# Reading an Interface: Binder Changes Against DjlA

The target is the N-terminal domain of the bacterial co-chaperone DjlA, and the binder is a 69-residue minibinder. No experiment informs what follows: the structures, the contacts and the effects on binding are all computer predictions.

Target sequence: MFRLKAKKDETKVILNATCLLLKVAEADQTITTDEIKITKEIISDFFDVDSDKIDLVIKNAKEANQVSTDLFESGSVLNDYFSIQDKIDFILSIYEVAYIDNNFDFLERHVITQILNIFNLDKNKIKKINKQFGNKLL

Starting binder sequence: QLEELRRRLAESGDRESVEAFAAELRREAPGNPFFRKRISRLREKRSVEEMAAFLERMYFLYPALAALQ

Backbone model:
């Protein structure tokens, strides 16, 4: 019983996690081949998704984002499922996608800020994250 | 130490420099299983160039990981 419900929830979590990474990648209106590759690596490593299934996960997430899945819906699903450490690991993964060319743009930072707010991390953790990545943008 | 190894990798671009940089990155963030798992997948990259690019991304993330420990 417990595992059956967790398996169903995990599929929904994987979909929404992938949706968020792709939304960060497309903040500048174009998802590059490198951003897709990195997203696949992250989702595969985070959730242990088999290599023969990862392309379907990406396809489904792209389709979900076209049907107007917003950040709050996806973020809420993750917030309910993730431990605090899962949230931290995933936020770092978001920064990895955003910093693929060693530079942030304003649109990516805005999307990231919205995700941070949804995750309800304590103020000290948010402050540390912002200090490390905000300082490096200068 | 870590920045010096990063510089050596940028200059040489060889496998020895990649492995030294990766080992030091793992040492600096010992308490994060996901970060260590990501770095352990280094051997799955196809080329030294892909390995170096991956490690530059990990280096970008490392200070935040260290601060949140």
């Amino acid at each position: 019983m417990f595992r059956l419900k967790a398996k169903k929830d995990e599929t929904k979590v994987i979909l929404n996690a992938t949706c968020l990474l792709l939304k960060v990648a497309e903040a500048d209106q174009t998802i590059t081949t490198d951003e897709i590759k990195i997203t696949k690596e992250i989702i595969s490593d985070f959730f242990d998704v088999d290599s023969d299934k990862i392309d379907l996960v990406i396809k489904n997430a792209k389709e979900a984002n076209q049907v107007s899945t917003d950040l709050f819906e996806s973020g809420s699903v993750l917030n309910d499922y993730f431990s605090i450490q899962d949230k931290i690991d995933f936020i770092l993964s978001i920064y990895e996608v955003a910093y693929i060319d060693n530079n942030f743009d304003f649109l990516e930072r805005h999307v990231i800020t919205q995700i941070l707010n949804i995750f309800n991390l304590d103020k000290n953790k948010i402050k540390k994250i912002n200090k490390q990545f905000g300082n490096k943008l200068l | 130490q870590l920045e010096e190894l990063r510089r050596r990798l940028a200059e040489s671009g060889d496998r020895e420099s990649v492995e030294a940089f990766a080992a030091e990155l793992r040492r600096e963030a010992p308490g994060n299983p996901f970060f260590r798992k990501r770095i352990s997948r280094l051997r799955e990259k196809r080329s030294v160039e892909e390995m170096a690019a991956f490690l530059e991304r990990m280096y970008f993330l490392y200070p935040a990981l260290a601060a949140l420990q």

The site lies mostly on target helices. Its greasy part includes Leu92, Tyr95, Tyr99, Ile129 and Phe133. Beside it is an acidic stretch with Glu41, Asp45, Asp48 and Glu96, and lysines sit at Lys37, Lys125 and Lys128. The binder meets this surface with its helices 3 and 4. Each trial alters the baseline, which is the best design so far; at first, that is the starting design.

## Trial 1: A64E

Problem: Ala64, on binder helix 4, rests against target Gln132 and Phe133. What happens when this small side chain becomes a longer, negatively charged one?

Solution: The variant is a poorer predicted binder, so the baseline stays. Glu64 now lies against target Leu92 and Ile129, and binder Arg57 loses its salt bridge with target Glu41. A likely reason is that a charge is poorly suited to greasy neighbors.

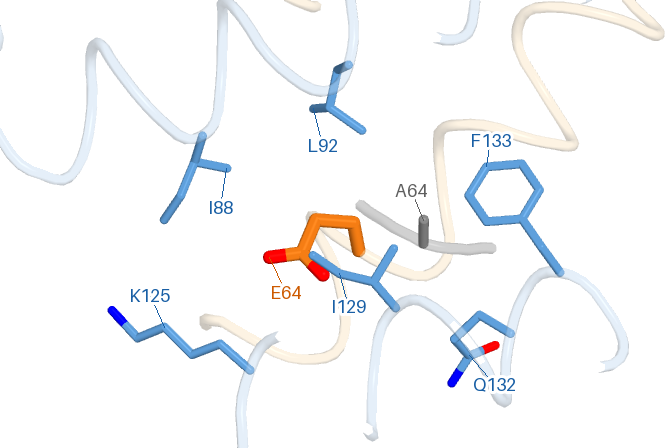
Close-up of A64E with target residues Leu92, Ile129, Gln132 and Phe133; the old side chain is gray, the new one orange and the target blue. Only one of the repeated predictions is pictured each time, with dashes for its possible hydrogen bonds; the text goes by what most predictions agree on, which may be fewer bonds.

## Trial 2: K45A, L61Y

Problem: Lys45, in a binder loop, forms a salt bridge with target Glu41. Leu61, on helix 4, nestles among target Leu92, Tyr95, Glu96 and Phe133. How does the pair of changes fare?

Solution: Together they are predicted to diminish binding greatly, and the baseline is kept. Ala45 has no lasting contact with the target. Tyr61 keeps Tyr95 and Phe133 and adds Leu137, but loses Leu92 and Glu96. The missing salt bridge probably costs something, though the trial cannot divide the blame.

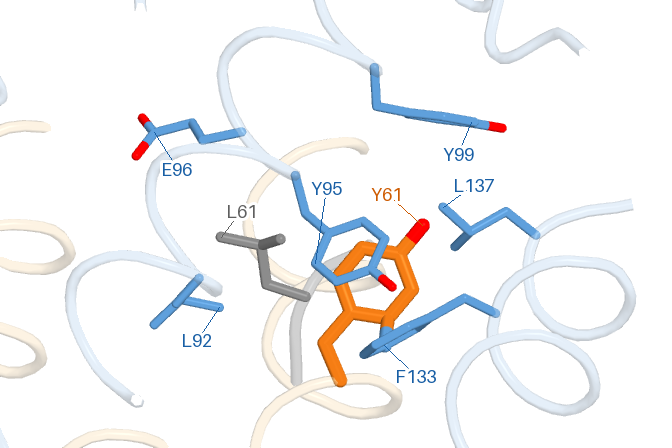
Close-up of L61Y beside target residues Leu92, Tyr95, Glu96 and Phe133.

## Trial 3: A64I

Problem: Position 64 is changed again, from the same alanine touching target Gln132 and Phe133. What does a larger, uncharged, greasy side chain do here?

Solution: This is a better predicted binder, and it becomes the new baseline. Ile64 reaches target Leu92 and Tyr95 while keeping Phe133. Its extra greasy surface probably suits these neighbors, and the gain comes even though Arg57 loses its salt bridge with target Glu41.

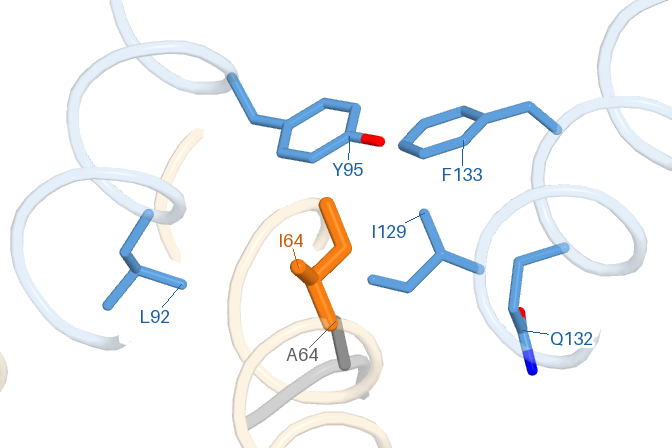
Close-up of A64I with target residues Leu92, Tyr95 and Phe133.

## Trial 4: F35L, F60V

Problem: In the baseline, Phe35 on helix 3 has no lasting target contact, while Phe60 on helix 4 lies against target Tyr95, Tyr99 and Phe133. Can both aromatic rings be traded for smaller side chains?

Solution: The double variant is a poorer predicted binder and is not carried forward. Val60 holds Tyr99 and Phe133 but loses Tyr95, and Leu35 only grazes Leu92. A smaller side chain at 60 plausibly covers less of the aromatic surface, but the part played by F35L is unclear.

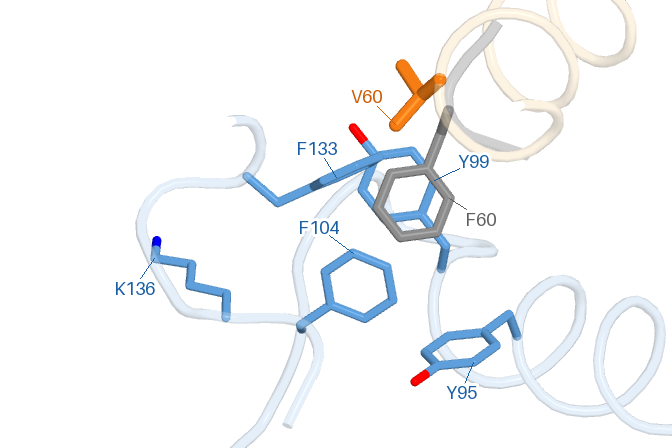
Close-up of F60V with target residues Tyr95, Tyr99 and Phe133.

## Trial 5: N32S

Problem: Asn32, in a binder loop, hydrogen-bonds to target Asp89. Does serine, a shorter polar residue, serve as well?

Solution: Predicted binding is about the same, and the baseline keeps Asn32. Ser32 also hydrogen-bonds to Asp89, which may be why so little changes.

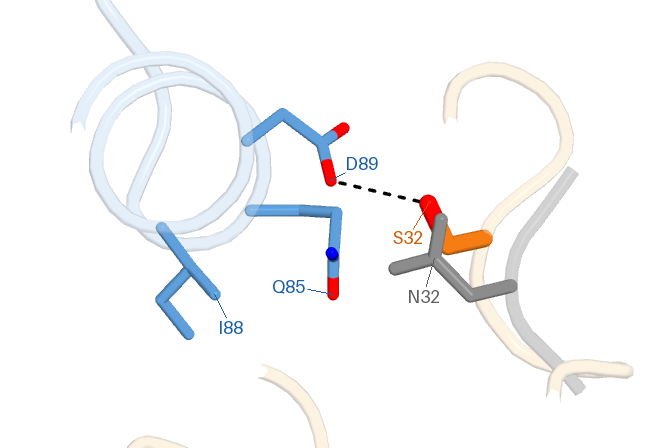
Close-up of N32S beside target Asp89.

## Trial 6: F60V

Problem: Here the change at Phe60, which touches target Tyr95, Tyr99 and Phe133, is made alone. What does it do without a partner?

Solution: It is predicted to diminish binding, so Phe60 remains. Val60 again keeps Tyr99 and Phe133 and loses Tyr95. This isolates the cost of valine here, and the likely cause is the loss of a large aromatic surface.

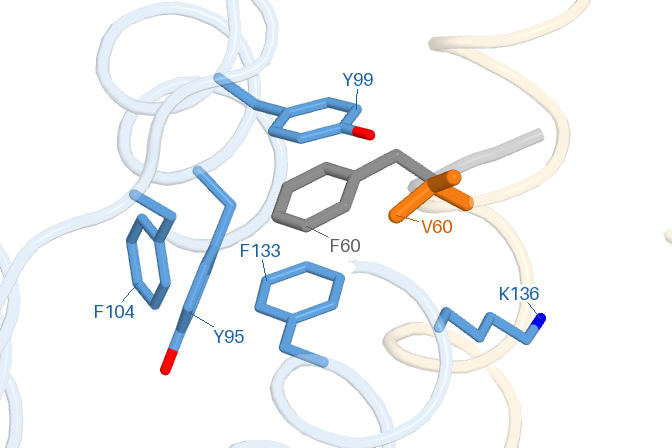
Close-up of F60V, made alone, with target residues Tyr95, Tyr99 and Phe133.

## Trial 7: N32S, I64V

Problem: Asn32 hydrogen-bonds to target Asp89, and the baseline's Ile64 touches target Leu92, Tyr95 and Phe133. What follows when serine at 32 is joined by a slightly smaller greasy residue at 64?

Solution: The pair makes a poorer predicted binder, and the baseline stands. Ser32 keeps its hydrogen bond, while Val64 keeps all three contacts and adds Ile129. Since N32S alone changes little, I64V is the likelier source of the loss, perhaps because valine is smaller, although its listed contacts do not show a deficit.

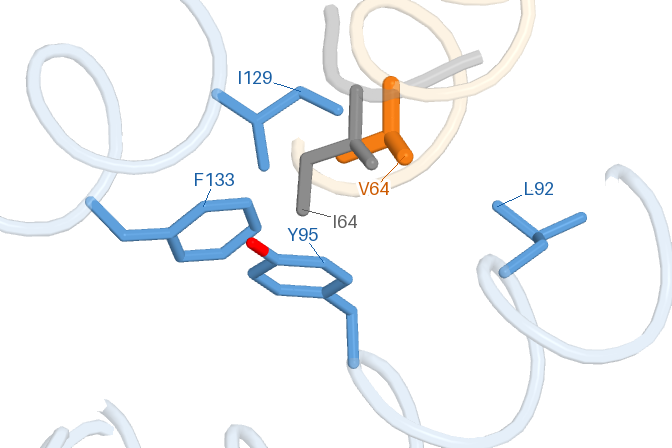
Close-up of I64V with target residues Leu92, Tyr95, Ile129 and Phe133.

## Trial 8: R57L, L61F

Problem: On helix 4, Arg57 lies along target Tyr99 and Ile100, and Leu61 touches target Leu92, Tyr95 and Glu96. Would more greasy surface at both places help?

Solution: Binding is predicted to fall sharply, and neither change is kept. Leu57 meets Tyr95, Tyr99 and Leu137; Phe61 meets Ile91, Leu92, Tyr95 and Leu137. The whole binder also shifts on the target, and binder Lys37 loses its hydrogen bond to the backbone of Asp45. The new side chains gain greasy contacts, so these alone do not explain the result; the larger ring may not fit the old placement.

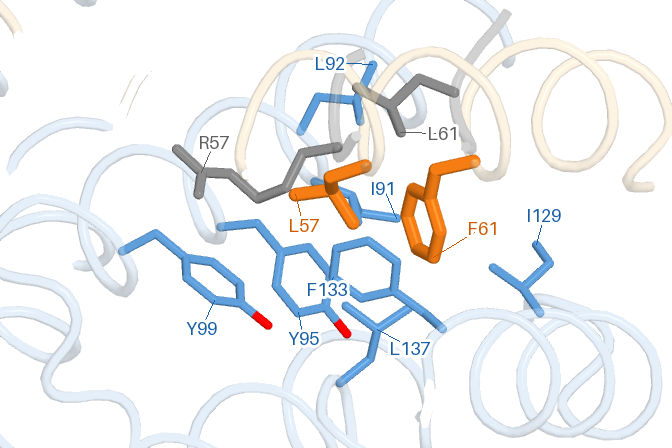
Close-up of L61F and R57L near target residues Leu92, Tyr95, Tyr99 and Leu137, with the old binder laid onto the new pose.

## Trial 9: F34M, R41W

Problem: On helix 3, Phe34 rests against target Asp45, Phe46 and Asp89. Arg41 touches target Glu41 and forms a salt bridge with Asp45. What if a flexible greasy chain and a large aromatic one replace them?

Solution: This is a far poorer predicted binder, and the baseline is unchanged. Met34 retains all three contacts. Trp41 still touches Glu41 but has no salt bridge, and binder Lys45 loses its own with Glu41. Removing positive charge beside acidic residues is a plausible cause, though F34M is not ruled out.

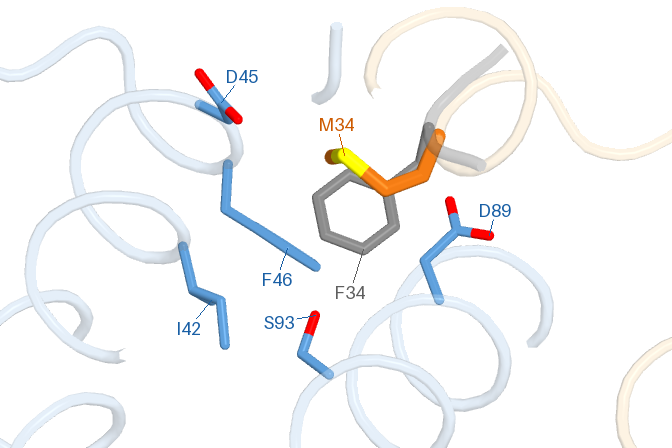
Close-up of F34M with target residues Asp45, Phe46 and Asp89.

## Trial 10: F34N, F60L

Problem: Phe34 lies against target Asp45, Phe46 and Asp89, and Phe60 against target Tyr95, Tyr99 and Phe133. How does the design respond when both rings go, one to a polar residue and one to leucine?

Solution: A large predicted loss of binding follows, and both phenylalanines stay. Asn34 keeps only Phe46, and Leu60 has no lasting target contact. Losing greasy surface at two places probably hurts, but their shares cannot be separated.

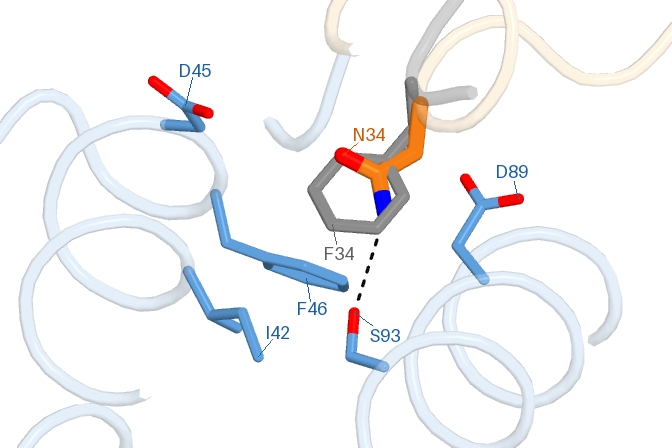
Close-up of F34N with target residues Asp45, Phe46 and Asp89.

## Trial 11: R57Y, L68I

Problem: Arg57 touches target Tyr99 and Ile100. Leu68, near the end of helix 4, sits against target Ile88, Ile91 and Ile129, and its backbone hydrogen-bonds to Lys125. Do an aromatic ring at 57 and a reshaped greasy side chain at 68 work?

Solution: The variant is a much poorer predicted binder, leaving the baseline in place. Tyr57 touches Tyr95 and Tyr99, but Ile68 keeps only Ile88. The binder shifts, and Phe60 loses both tyrosines. Lost greasy contact probably contributes, without showing which change starts it.

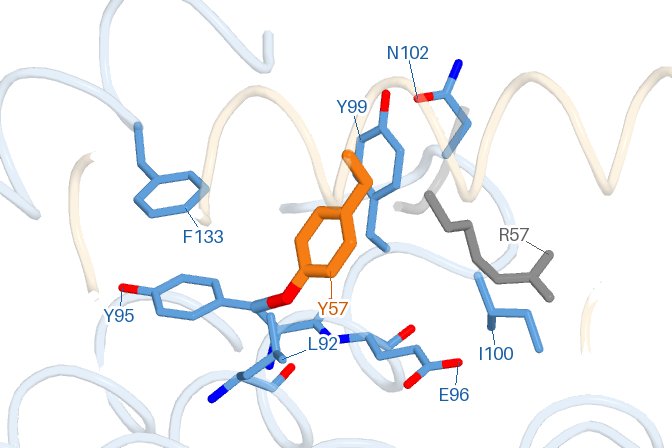
Close-up of R57Y with target residues Tyr95, Tyr99 and Ile100.

## Trial 12: F34I

Problem: Phe34, touching target Asp45, Phe46 and Asp89, is changed by itself. Is a greasy residue without a ring enough?

Solution: Isoleucine is predicted to diminish binding, and Phe34 is retained. Ile34 still meets Phe46 and Asp89 but not Asp45. The likely reason is that it offers less surface than the aromatic ring.

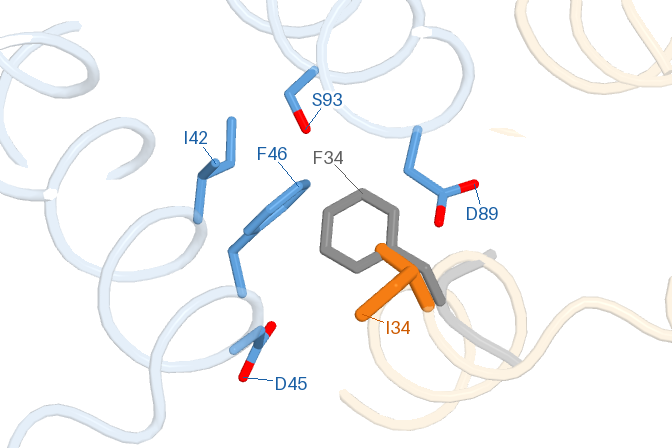
Close-up of F34I with target residues Asp45, Phe46 and Asp89.

## Trial 13: G31S, A67R

Problem: Gly31, in a binder loop, has no lasting target contact. Ala67, late in helix 4, touches target Lys128. What do a small polar residue and a long, positively charged one bring?

Solution: The pair is predicted to boost binding and becomes the new baseline. Ser31 still touches nothing on the target, while Arg67 lies against Lys125 and Ile129. Elsewhere, binder Glu50 gains a salt bridge with target Lys37. Arginine's greater length may help it cover more surface, but its charge is no obvious match for a lysine, and G31S may contribute.

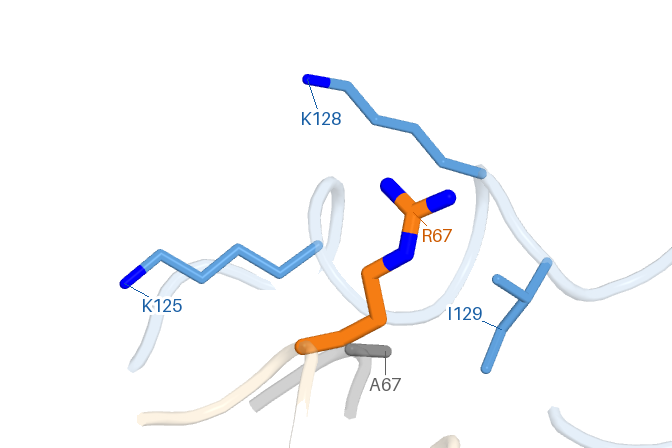
Close-up of A67R with target residues Lys125, Lys128 and Ile129.

## Trial 14: E19R, F35L

Problem: Glu19, on helix 2, makes no lasting target contact, but Phe35 now touches target Leu92. What happens when the charge at 19 is reversed and the ring at 35 is lost?

Solution: Predicted binding drops heavily, and the baseline holds. Arg19 remains without target contact, and Leu35 loses Leu92. A smaller side chain at 35 may leave a gap, yet one lost contact hardly accounts for so large a fall, and E19R cannot be excluded.

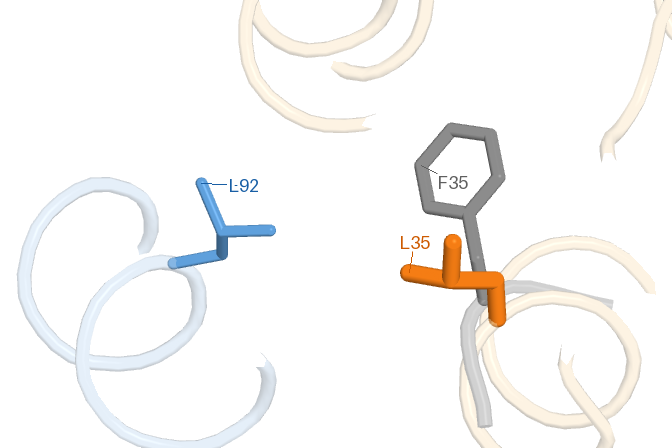
Close-up of F35L beside target Leu92.

## Trial 15: L2N, P63V

Problem: Leu2, on helix 1, has no lasting target contact, while Pro63, on helix 4, rests against target Phe133. Can both be replaced without harm?

Solution: The result is a poorer predicted binder, so neither change is adopted. Asn2 touches nothing on the target and Val63 keeps Phe133. The losses lie elsewhere: Phe35 leaves Leu92, Ile64 leaves Leu137, and Glu50 loses its salt bridge with Lys37. These may explain the drop, but not which change causes it.

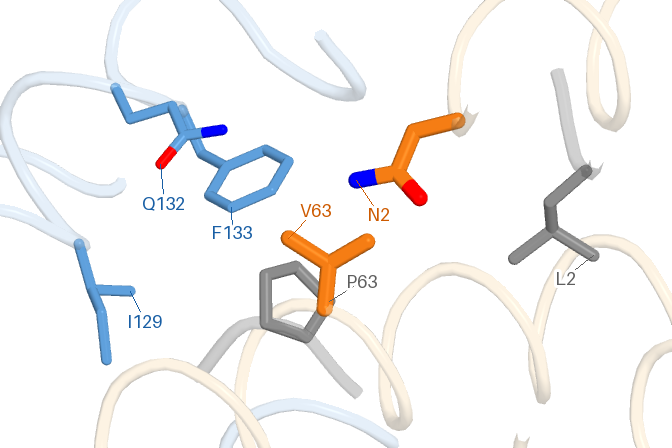
Close-up of P63V and L2N with target Phe133.

## Trial 16: E50A, I64G

Problem: Glu50, on helix 4, forms a salt bridge with target Lys37, and Ile64 touches target Leu92, Tyr95 and Leu137. What remains if both side chains are cut back?

Solution: Very little, it seems: this is a far poorer predicted binder, and the baseline survives. Neither Ala50 nor Gly64 is placed reliably against the target. Ala50 cannot form the salt bridge and Gly64 has no side chain to fill the greasy site, so both losses plausibly matter.

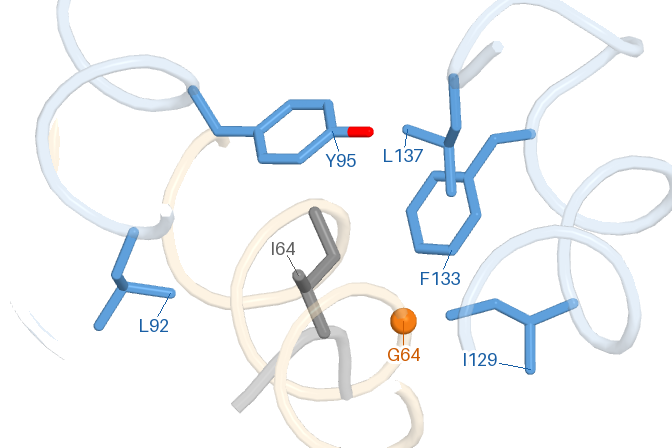
Close-up of I64G, laid onto the earlier design's pose, with target residues Leu92, Tyr95 and Leu137.

## Trial 17: F34Y, K37R

Problem: Phe34 touches target Asp45, Phe46 and Asp89. Lys37, also on helix 3, lies against target Asp45, hydrogen-bonds to its backbone and forms a salt bridge with Asp48. Can a hydroxyl on the ring and a different positive charge improve on them?

Solution: The two together are predicted to diminish binding, and the baseline is not replaced. Tyr34 keeps its contacts and adds a hydrogen bond to Ser93; Arg37 keeps all of Lys37's. However, Glu50 loses its salt bridge with Lys37 of the target, and Pro63 leaves Phe133. Those losses may outweigh the new bond, though the cause remains uncertain.

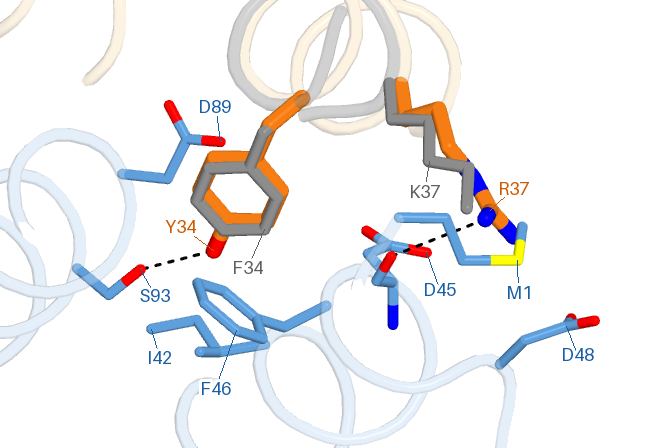
Close-up of F34Y and K37R with target residues Asp45, Phe46, Asp48, Asp89 and Ser93.

## The final design

The best design is the baseline from G31S, A67R, which also carries A64I. It is a far better predicted binder than the starting design.

Final binder sequence: QLEELRRRLAESGDRESVEAFAAELRREAPSNPFFRKRISRLREKRSVEEMAAFLERMYFLYPILARLQ

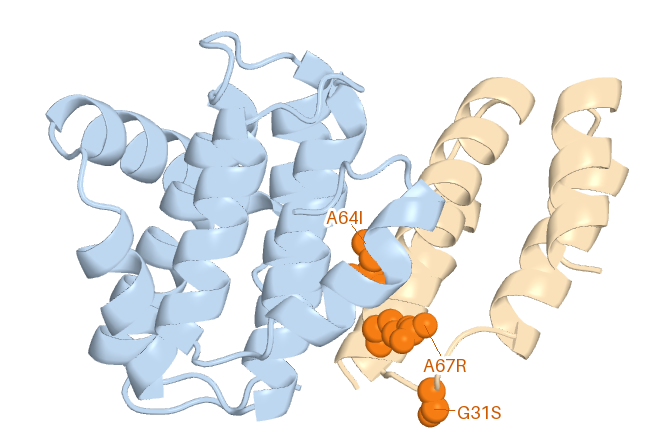
The whole final complex, with the target pale blue, the binder pale orange and the side chains that differ from the start as orange spheres.

## What this target wants from a binder

The predictions favor a greasy helix 4 face against target Leu92, Tyr95, Tyr99 and Phe133. Position 64 favors isoleucine over alanine; glutamate does worse than alanine, and valine and glycine fare poorly in paired changes. Position 60 favors phenylalanine, since valine alone weakens predicted binding. Leucine suits 61, and leucine also sits well at 68, but their replacements are tested only in pairs.

On helix 3, position 34 favors phenylalanine over isoleucine, and no paired replacement there does better. Near target Glu41, Asp45, Asp48 and Glu96, the predictions favor keeping the positive charges at 37, 41, 45 and 57, though the evidence for each comes from paired changes. Glu50 suits target Lys37 with the same caution. At 32, either asparagine or serine serves. Arginine at 67 is favorable alongside Ser31, with the credit unsettled.

What to avoid is a charge at 64, a shrunken side chain at 60, and the assumption that more contacts mean better binding: several variants keep or gain contacts and still fare worse in prediction.